Swapping side chains on a nanobody against TsaE

The target is the tRNA threonylcarbamoyladenosine biosynthesis protein TsaE from Flavobacteriales: MFFKYHLEEIKAAANYLDKNIQTSIVCFNGPMGSGKTTLISALCSKWNVKDLVSSPTFSIVNQYEILNKGSLFHFDFYRLNSIEEALDIGVEEYLDSGSICLIEWGERIKRLLPENINIVELILEENDFRTLKISHK

The starting binder is a nanobody, numbered sequentially along its chain: QLQLVESGGGLVQAGGSMRLSCAASGTISNYSVGWHRQAPGKQRELVAKILPWIITYDDSVKGRFTISRDNTKNTVYLQMNSLKVEDTAVYYCAAIRTTGGPETYWGQGTQVTVSS

Modelled complex:
């Protein structure tokens, strides 16, 4: 399932994601600079998250409120030193909670990821285009 | 095996209201639940879904339709107001497991007919 978009069309990409995501755990894969955090921010904005969404710099996880409904967790495992570090912050409890988990660099915790997750791949294209691929693991 | 049974469909005049119900045979709290519809000669399309805390509506129904769920009754509802002839379709309830193994369940559908 594919969606091609220009960087200026990030809102359309977020709309496509919103309609096609089926699982509470969503991994965003792609190289540095592919626009994962920007896409997550746009999706969160569509979901009425009022806080400024940015990649967790030192905490590995940020928690946001979805306007009067519940919590959303944004993970970035880029700086993860070991899988034990993820276990120490209780990643398994977040993943089992049923809350929305948006995960960057999830390959760093591949052994902890359950089955039944959506994977969003961002593929860099020419002329500032991206191809967004959604799959169900 | 989760079973889904829709009810509440029928004939209604344009401008009217109708409420659909989807009864599940088991616990739905760990599912993404929603409604899809298929008009004659068209592909099945999303109408509304609940992904635990996130409610998504198709643009054509936003402001007119409201999805809700009651986890204690294992039931999903679709309140449809200001109905249009274009809303005529078979409406299907769906449940997609959000954690654990990949499972998708569909109901048999209920006909909604909006007459002018």

All structures and binding outcomes here are computational estimates, and none has been measured.

What happens if we swap Pro102 to Ile in the binder's CDR3 loop, where the proline grazes target Glu115 and Asn116?

Prediction: Computed binding goes down, and the starting design remains the running best. The variant has no reliable modelled placement, so contacts cannot tell us why.

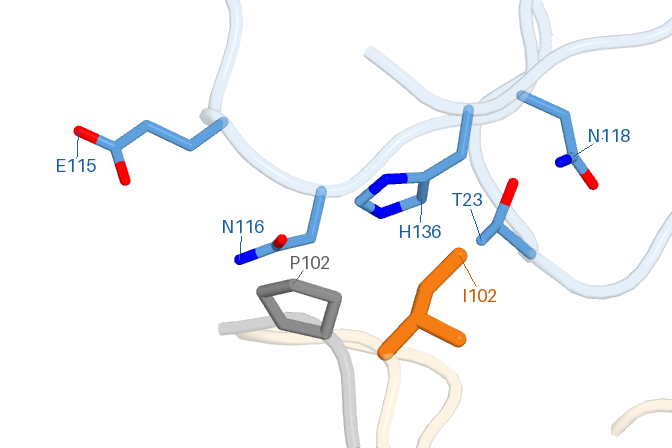
Pro102 to Ile, with the old side chain gray, the new one orange, and target residues including Glu115, Asn116 and His136 blue. Dashes in these pictures mark polar contacts in a single prediction; only those that persist from model to model count as bonds in the text.

Binder Thr56, in CDR2, hydrogen-bonds to and rests against target Asp18, while binder Thr98, in CDR3, skims target Gln22, Thr23, Ser24 and Asn116. What about Thr56 to Lys together with Thr98 to Tyr?

Prediction: The pair is computed to be strongly unfavorable and is dropped. No convincing complex emerges, and this variant cannot separate the two effects.

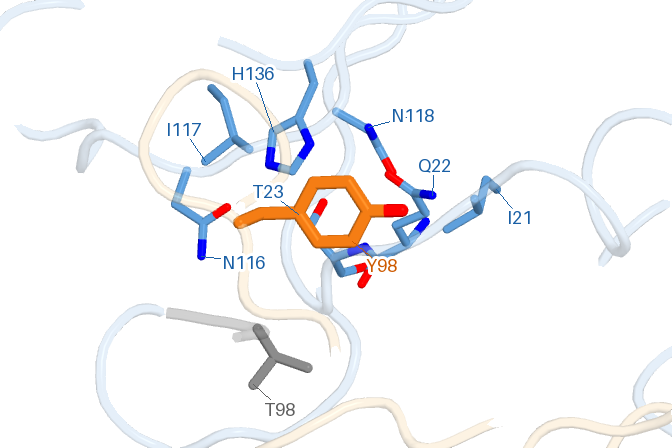
Thr98 to Tyr, overlaid on the earlier design's pose, near target Gln22, Thr23 and Asn116.

Lys49 in CDR2 hydrogen-bonds to the target backbone at Asp18, Lys19 and Ile21. How does Lys49 to His fare?

Prediction: The modelled interaction gets much weaker, with no dependable pose, so lysine stays. Histidine, shorter and mostly uncharged, probably cannot satisfy the same cluster of carbonyl oxygens.

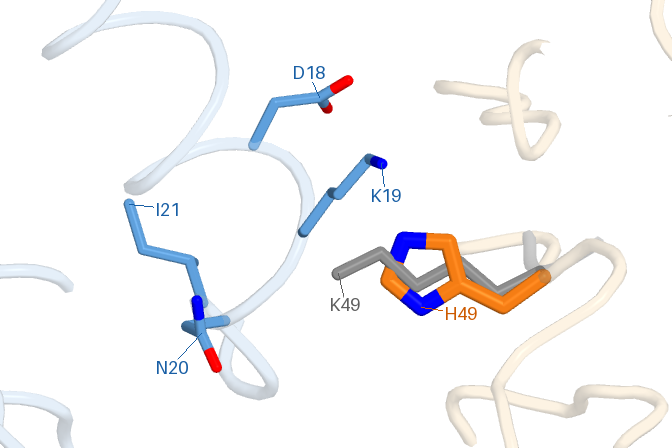
Lys49 to His beside target Asp18, Lys19, Asn20 and Ile21.

Gly101 in CDR3 only brushes target Asn116. What follows from Gly101 to Pro?

Prediction: Computed binding goes up, making this the running best. Proline also just brushes Asn116, but binder Thr98 gains a backbone-to-backbone hydrogen bond with target Ser24, while binder Trp53 loses contact with target Gly70. Proline may stiffen the loop in a shape that suits the target.

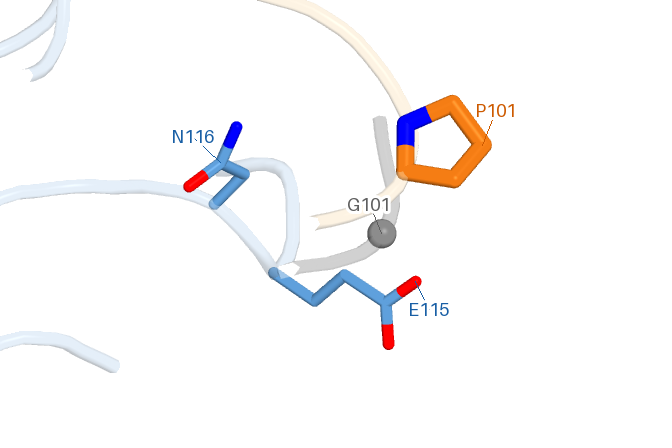
Gly101 to Pro with target Glu115 and Asn116.

Trp53 in CDR2 now lies against target Thr23, Ser24, Ile66 and Ile100, and binder Pro102 against target Asn116. What if we combine Trp53 to Asn with Pro102 to Ile?

Prediction: The modelled interaction gets much stronger, and both swaps carry forward. Asn53 sits against target Lys69 and hydrogen-bonds to its backbone, while Ile102 contacts target Asn116 and His136. The backbones of binder Thr99 and Pro101 gain hydrogen bonds to target Asn116. Neither swap can claim the credit alone. Since Ile102 is unfavorable in the starting design, its value may depend on neighboring Pro101 or on Asn53.

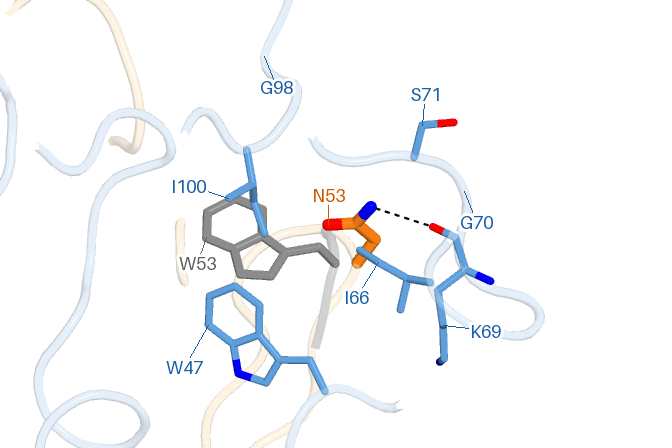
Trp53 to Asn among target residues including Ile66, Lys69 and Ile100.

Binder Thr56 hydrogen-bonds to target Asp18 and leans on both Asp18 and Lys19. What does Thr56 to Ser do?

Prediction: The swap is predicted to be deleterious, so threonine stays. Serine keeps the hydrogen bond but loses the packing, suggesting that threonine's methyl group contributes.

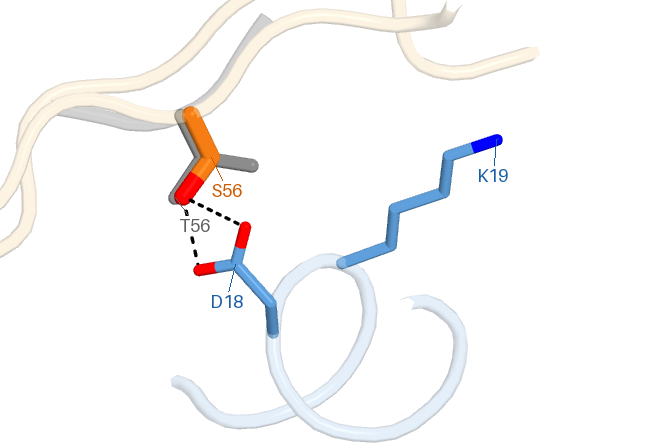
Thr56 to Ser beside target Asp18 and Lys19.

And Thr56 to Lys by itself, replacing that same threonine next to target Asp18 and Lys19?

Prediction: Computed binding goes down sharply, and the variant, which cannot be placed reliably, is set aside. Lysine could in principle pair with Asp18, but it may be too long here, or be repelled by Lys19. This swap could suffice to explain the earlier result with Thr98 to Tyr.

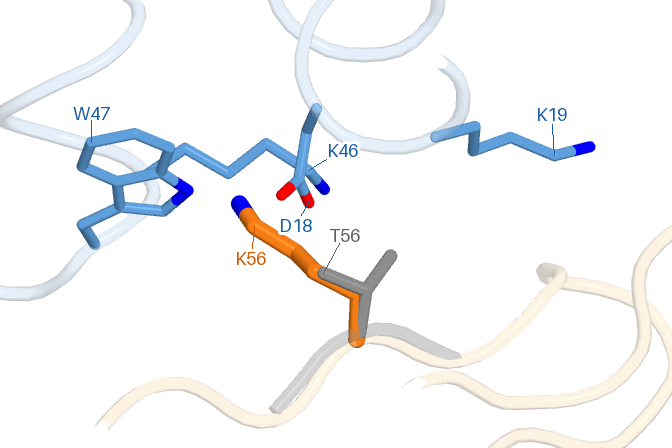
Thr56 to Lys, overlaid on the earlier design's pose, with target Asp18, Lys19, Lys46 and Trp47.

Binder Pro101 hydrogen-bonds through its backbone to target Asn116. What would you expect from Pro101 to Gln?

Prediction: The swap is predicted to be neutral, and proline is retained. Glutamine makes the same backbone bond, so any stiffening from proline seems dispensable in this version of the loop.

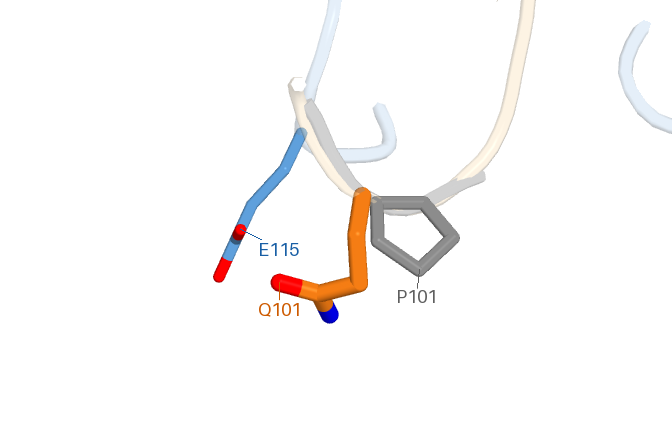
Pro101 to Gln near target Glu115.

Binder Ile102 rests on target Asn116 and His136. How does Ile102 to Gly turn out?

Prediction: The modelled interaction gets far weaker, and isoleucine stays. Glycine scarcely reaches either residue. Binder Thr98 and Thr99 lose their backbone bonds to target Ser24 and Asn116, respectively, and binder Lys49 no longer packs against target Lys19. The isoleucine side chain plausibly braces the loop.

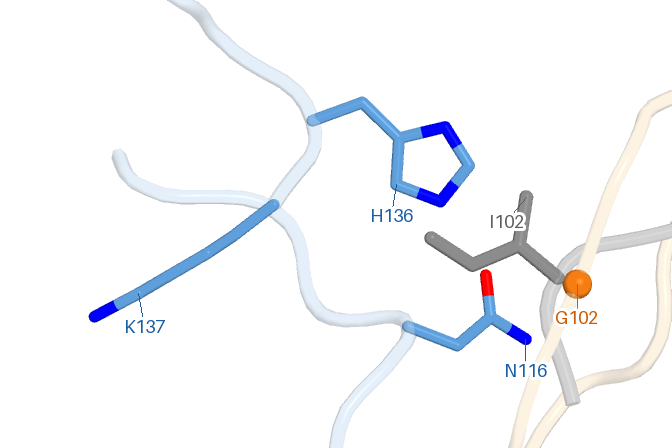
Ile102 to Gly with target Asn116, His136 and Lys137.

In CDR2, Asn53 touches target Lys69 and bonds to its backbone, while Ile54 nestles against target Trp47, Ile66 and Ile100. What comes of Asn53 to Phe plus Ile54 to Leu?

Prediction: Computed binding goes down steeply, and neither swap is kept. Phe53 touches target Lys69, Gly98 and Ser99 without the hydrogen bond, Leu54 keeps isoleucine's partners, and binder Leu51 loses target Gln22 and Thr23. The missing bond or a shifted loop may be responsible, but neither swap is tested alone.

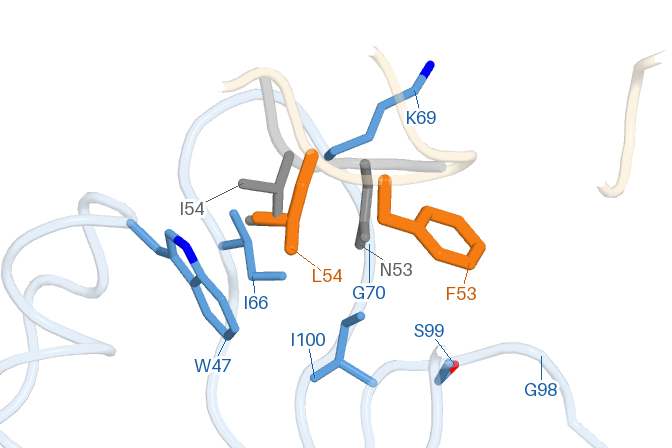
Asn53 to Phe and Ile54 to Leu near target Trp47, Ile66, Lys69 and Ile100.

Returning to binder Ile102, seated against target Asn116 and His136, what about Ile102 to Tyr?

Prediction: This is computed to be unfavorable, leaving the running best unchanged. Tyrosine meets the same residues, but binder Thr99 and Pro101 lose their backbone bonds to target Asn116. The larger ring may nudge the loop out of position.

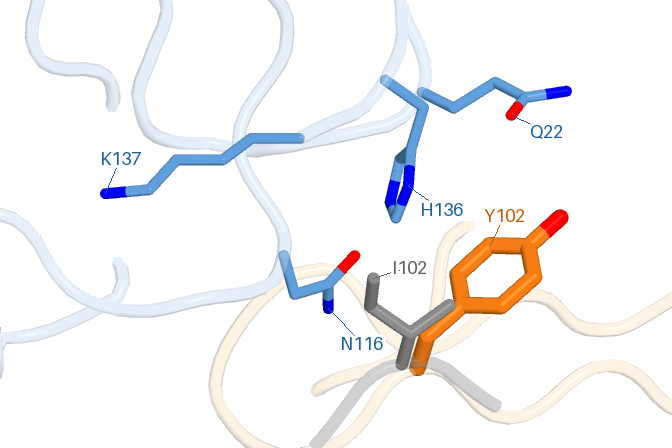
Ile102 to Tyr with target Gln22, Asn116, His136 and Lys137.

Binder Ile54 contacts target Trp47, Ile66 and Ile100, and Asp58, also in CDR2, forms a salt bridge with target Lys19. What if Ile54 to Leu accompanies Asp58 to Tyr?

Prediction: The combination is predicted to be strongly deleterious and is discarded, with no trustworthy structure to inspect. Losing the charge pair is a plausible cause, although Leu54, present in another unfavorable pair, may also matter.

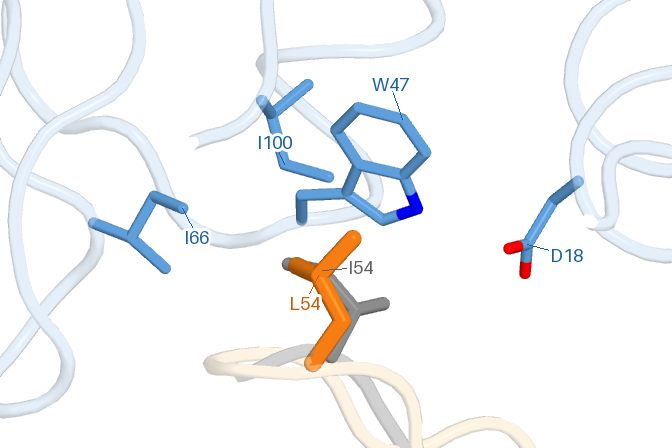
Ile54 to Leu with target Asp18, Trp47, Ile66 and Ile100.

Ser32 in CDR1 hydrogen-bonds to target Gln22, and the backbone of Arg97 in CDR3 bonds to target Asn116. Where do Ser32 to Leu and Arg97 to His take us together?

Prediction: The modelled interaction gets much weaker, its geometry is uncertain, and both original residues stay. Leucine lacks serine's hydroxyl and histidine might reshape CDR3, so either could contribute.

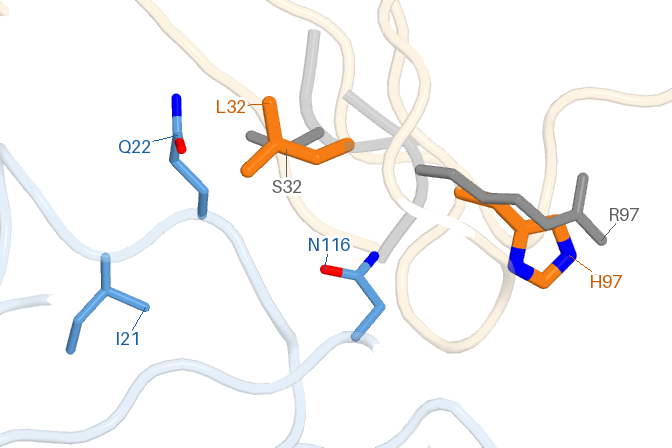
Ser32 to Leu and Arg97 to His near target Ile21, Gln22 and Asn116.

Pro52 in CDR2 makes no consistent contact with the target. What does Pro52 to Leu do?

Prediction: The swap is predicted to be beneficial and joins the running best. Leu52 reaches target Ser24 and Ile100, and binder Leu51 gains target Ile21, although binder Lys49 loses its bond to the backbone of target Lys19. The added nonpolar packing probably outweighs that loss.

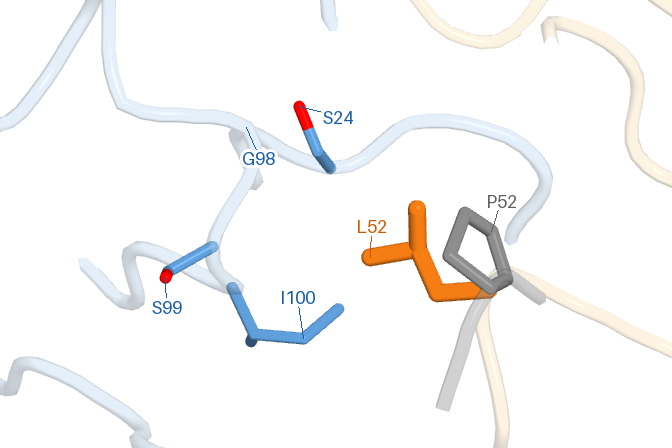
Pro52 to Leu with target Ser24, Gly98, Ser99 and Ile100.

Binder Thr98 pairs backbone to backbone with target Ser24. How does Thr98 to Leu compare?

Prediction: Computed binding is about the same, so threonine stays. The Leu98 backbone bonds to target Asn116 instead, and binder Lys49 regains its bond to target Lys19. Meanwhile, binder Thr99 and Pro101 lose their bonds to target Asn116, and binder Ile54 loses target Ile100. These changes may roughly cancel.

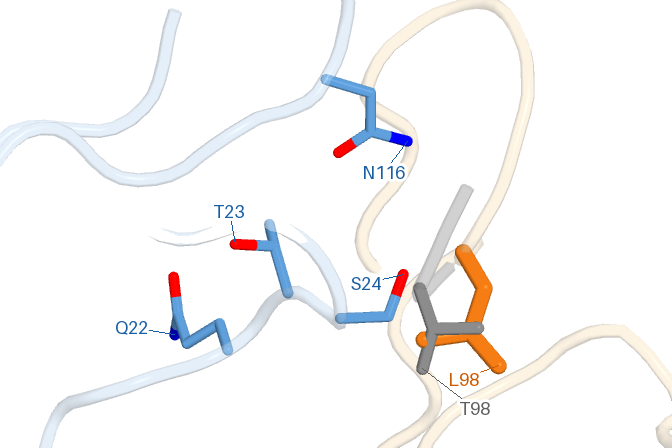
Thr98 to Leu with target Gln22, Thr23, Ser24 and Asn116.

The best design overall carries Pro52 to Leu, Trp53 to Asn, Gly101 to Pro and Pro102 to Ile. Its interface is confidently modelled, and its predicted binding is far stronger than the starting design's: QLQLVESGGGLVQAGGSMRLSCAASGTISNYSVGWHRQAPGKQRELVAKILLNIITYDDSVKGRFTISRDNTKNTVYLQMNSLKVEDTAVYYCAAIRTTGPIETYWGQGTQVTVSS

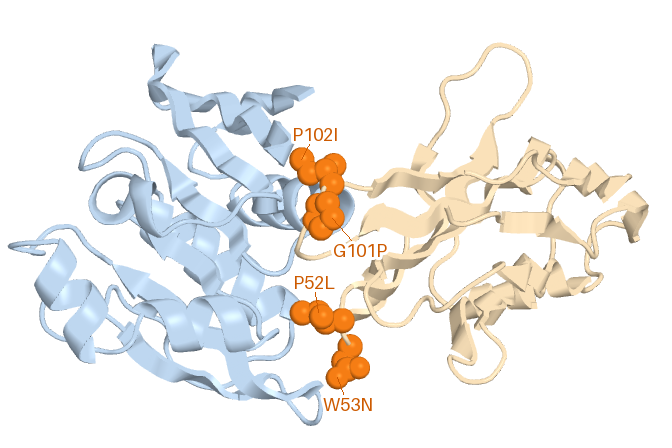
The whole final complex, with the target pale blue, the binder pale orange and the side chains that differ from the start as orange spheres.

So what does this target want? In the binder's CDR2, the predictions favor aliphatic side chains at Leu51, Leu52 and Ile54, covering target Ile21 through Ser24, Trp47, Ile66 and Ile100. Around these they favor specific polar partners: binder Lys49 for the target backbone at Asp18 and Ile21, and binder Thr56 for target Asp18. Binder Ser32, Asn53 and Asp58 also appear suited to target Gln22, Lys69 and Lys19, respectively, though that evidence comes from paired swaps.

In CDR3, the predictions favor a loop whose backbone, from Arg97 to Pro101, hydrogen-bonds to target Asn116 and Ser24, supported by a medium-sized nonpolar side chain at binder Ile102. Binder positions 98 and 101 tolerate some variation once that arrangement is present. The predictions argue against histidine at binder position 49, serine or lysine at 56, and glycine or tyrosine at 102.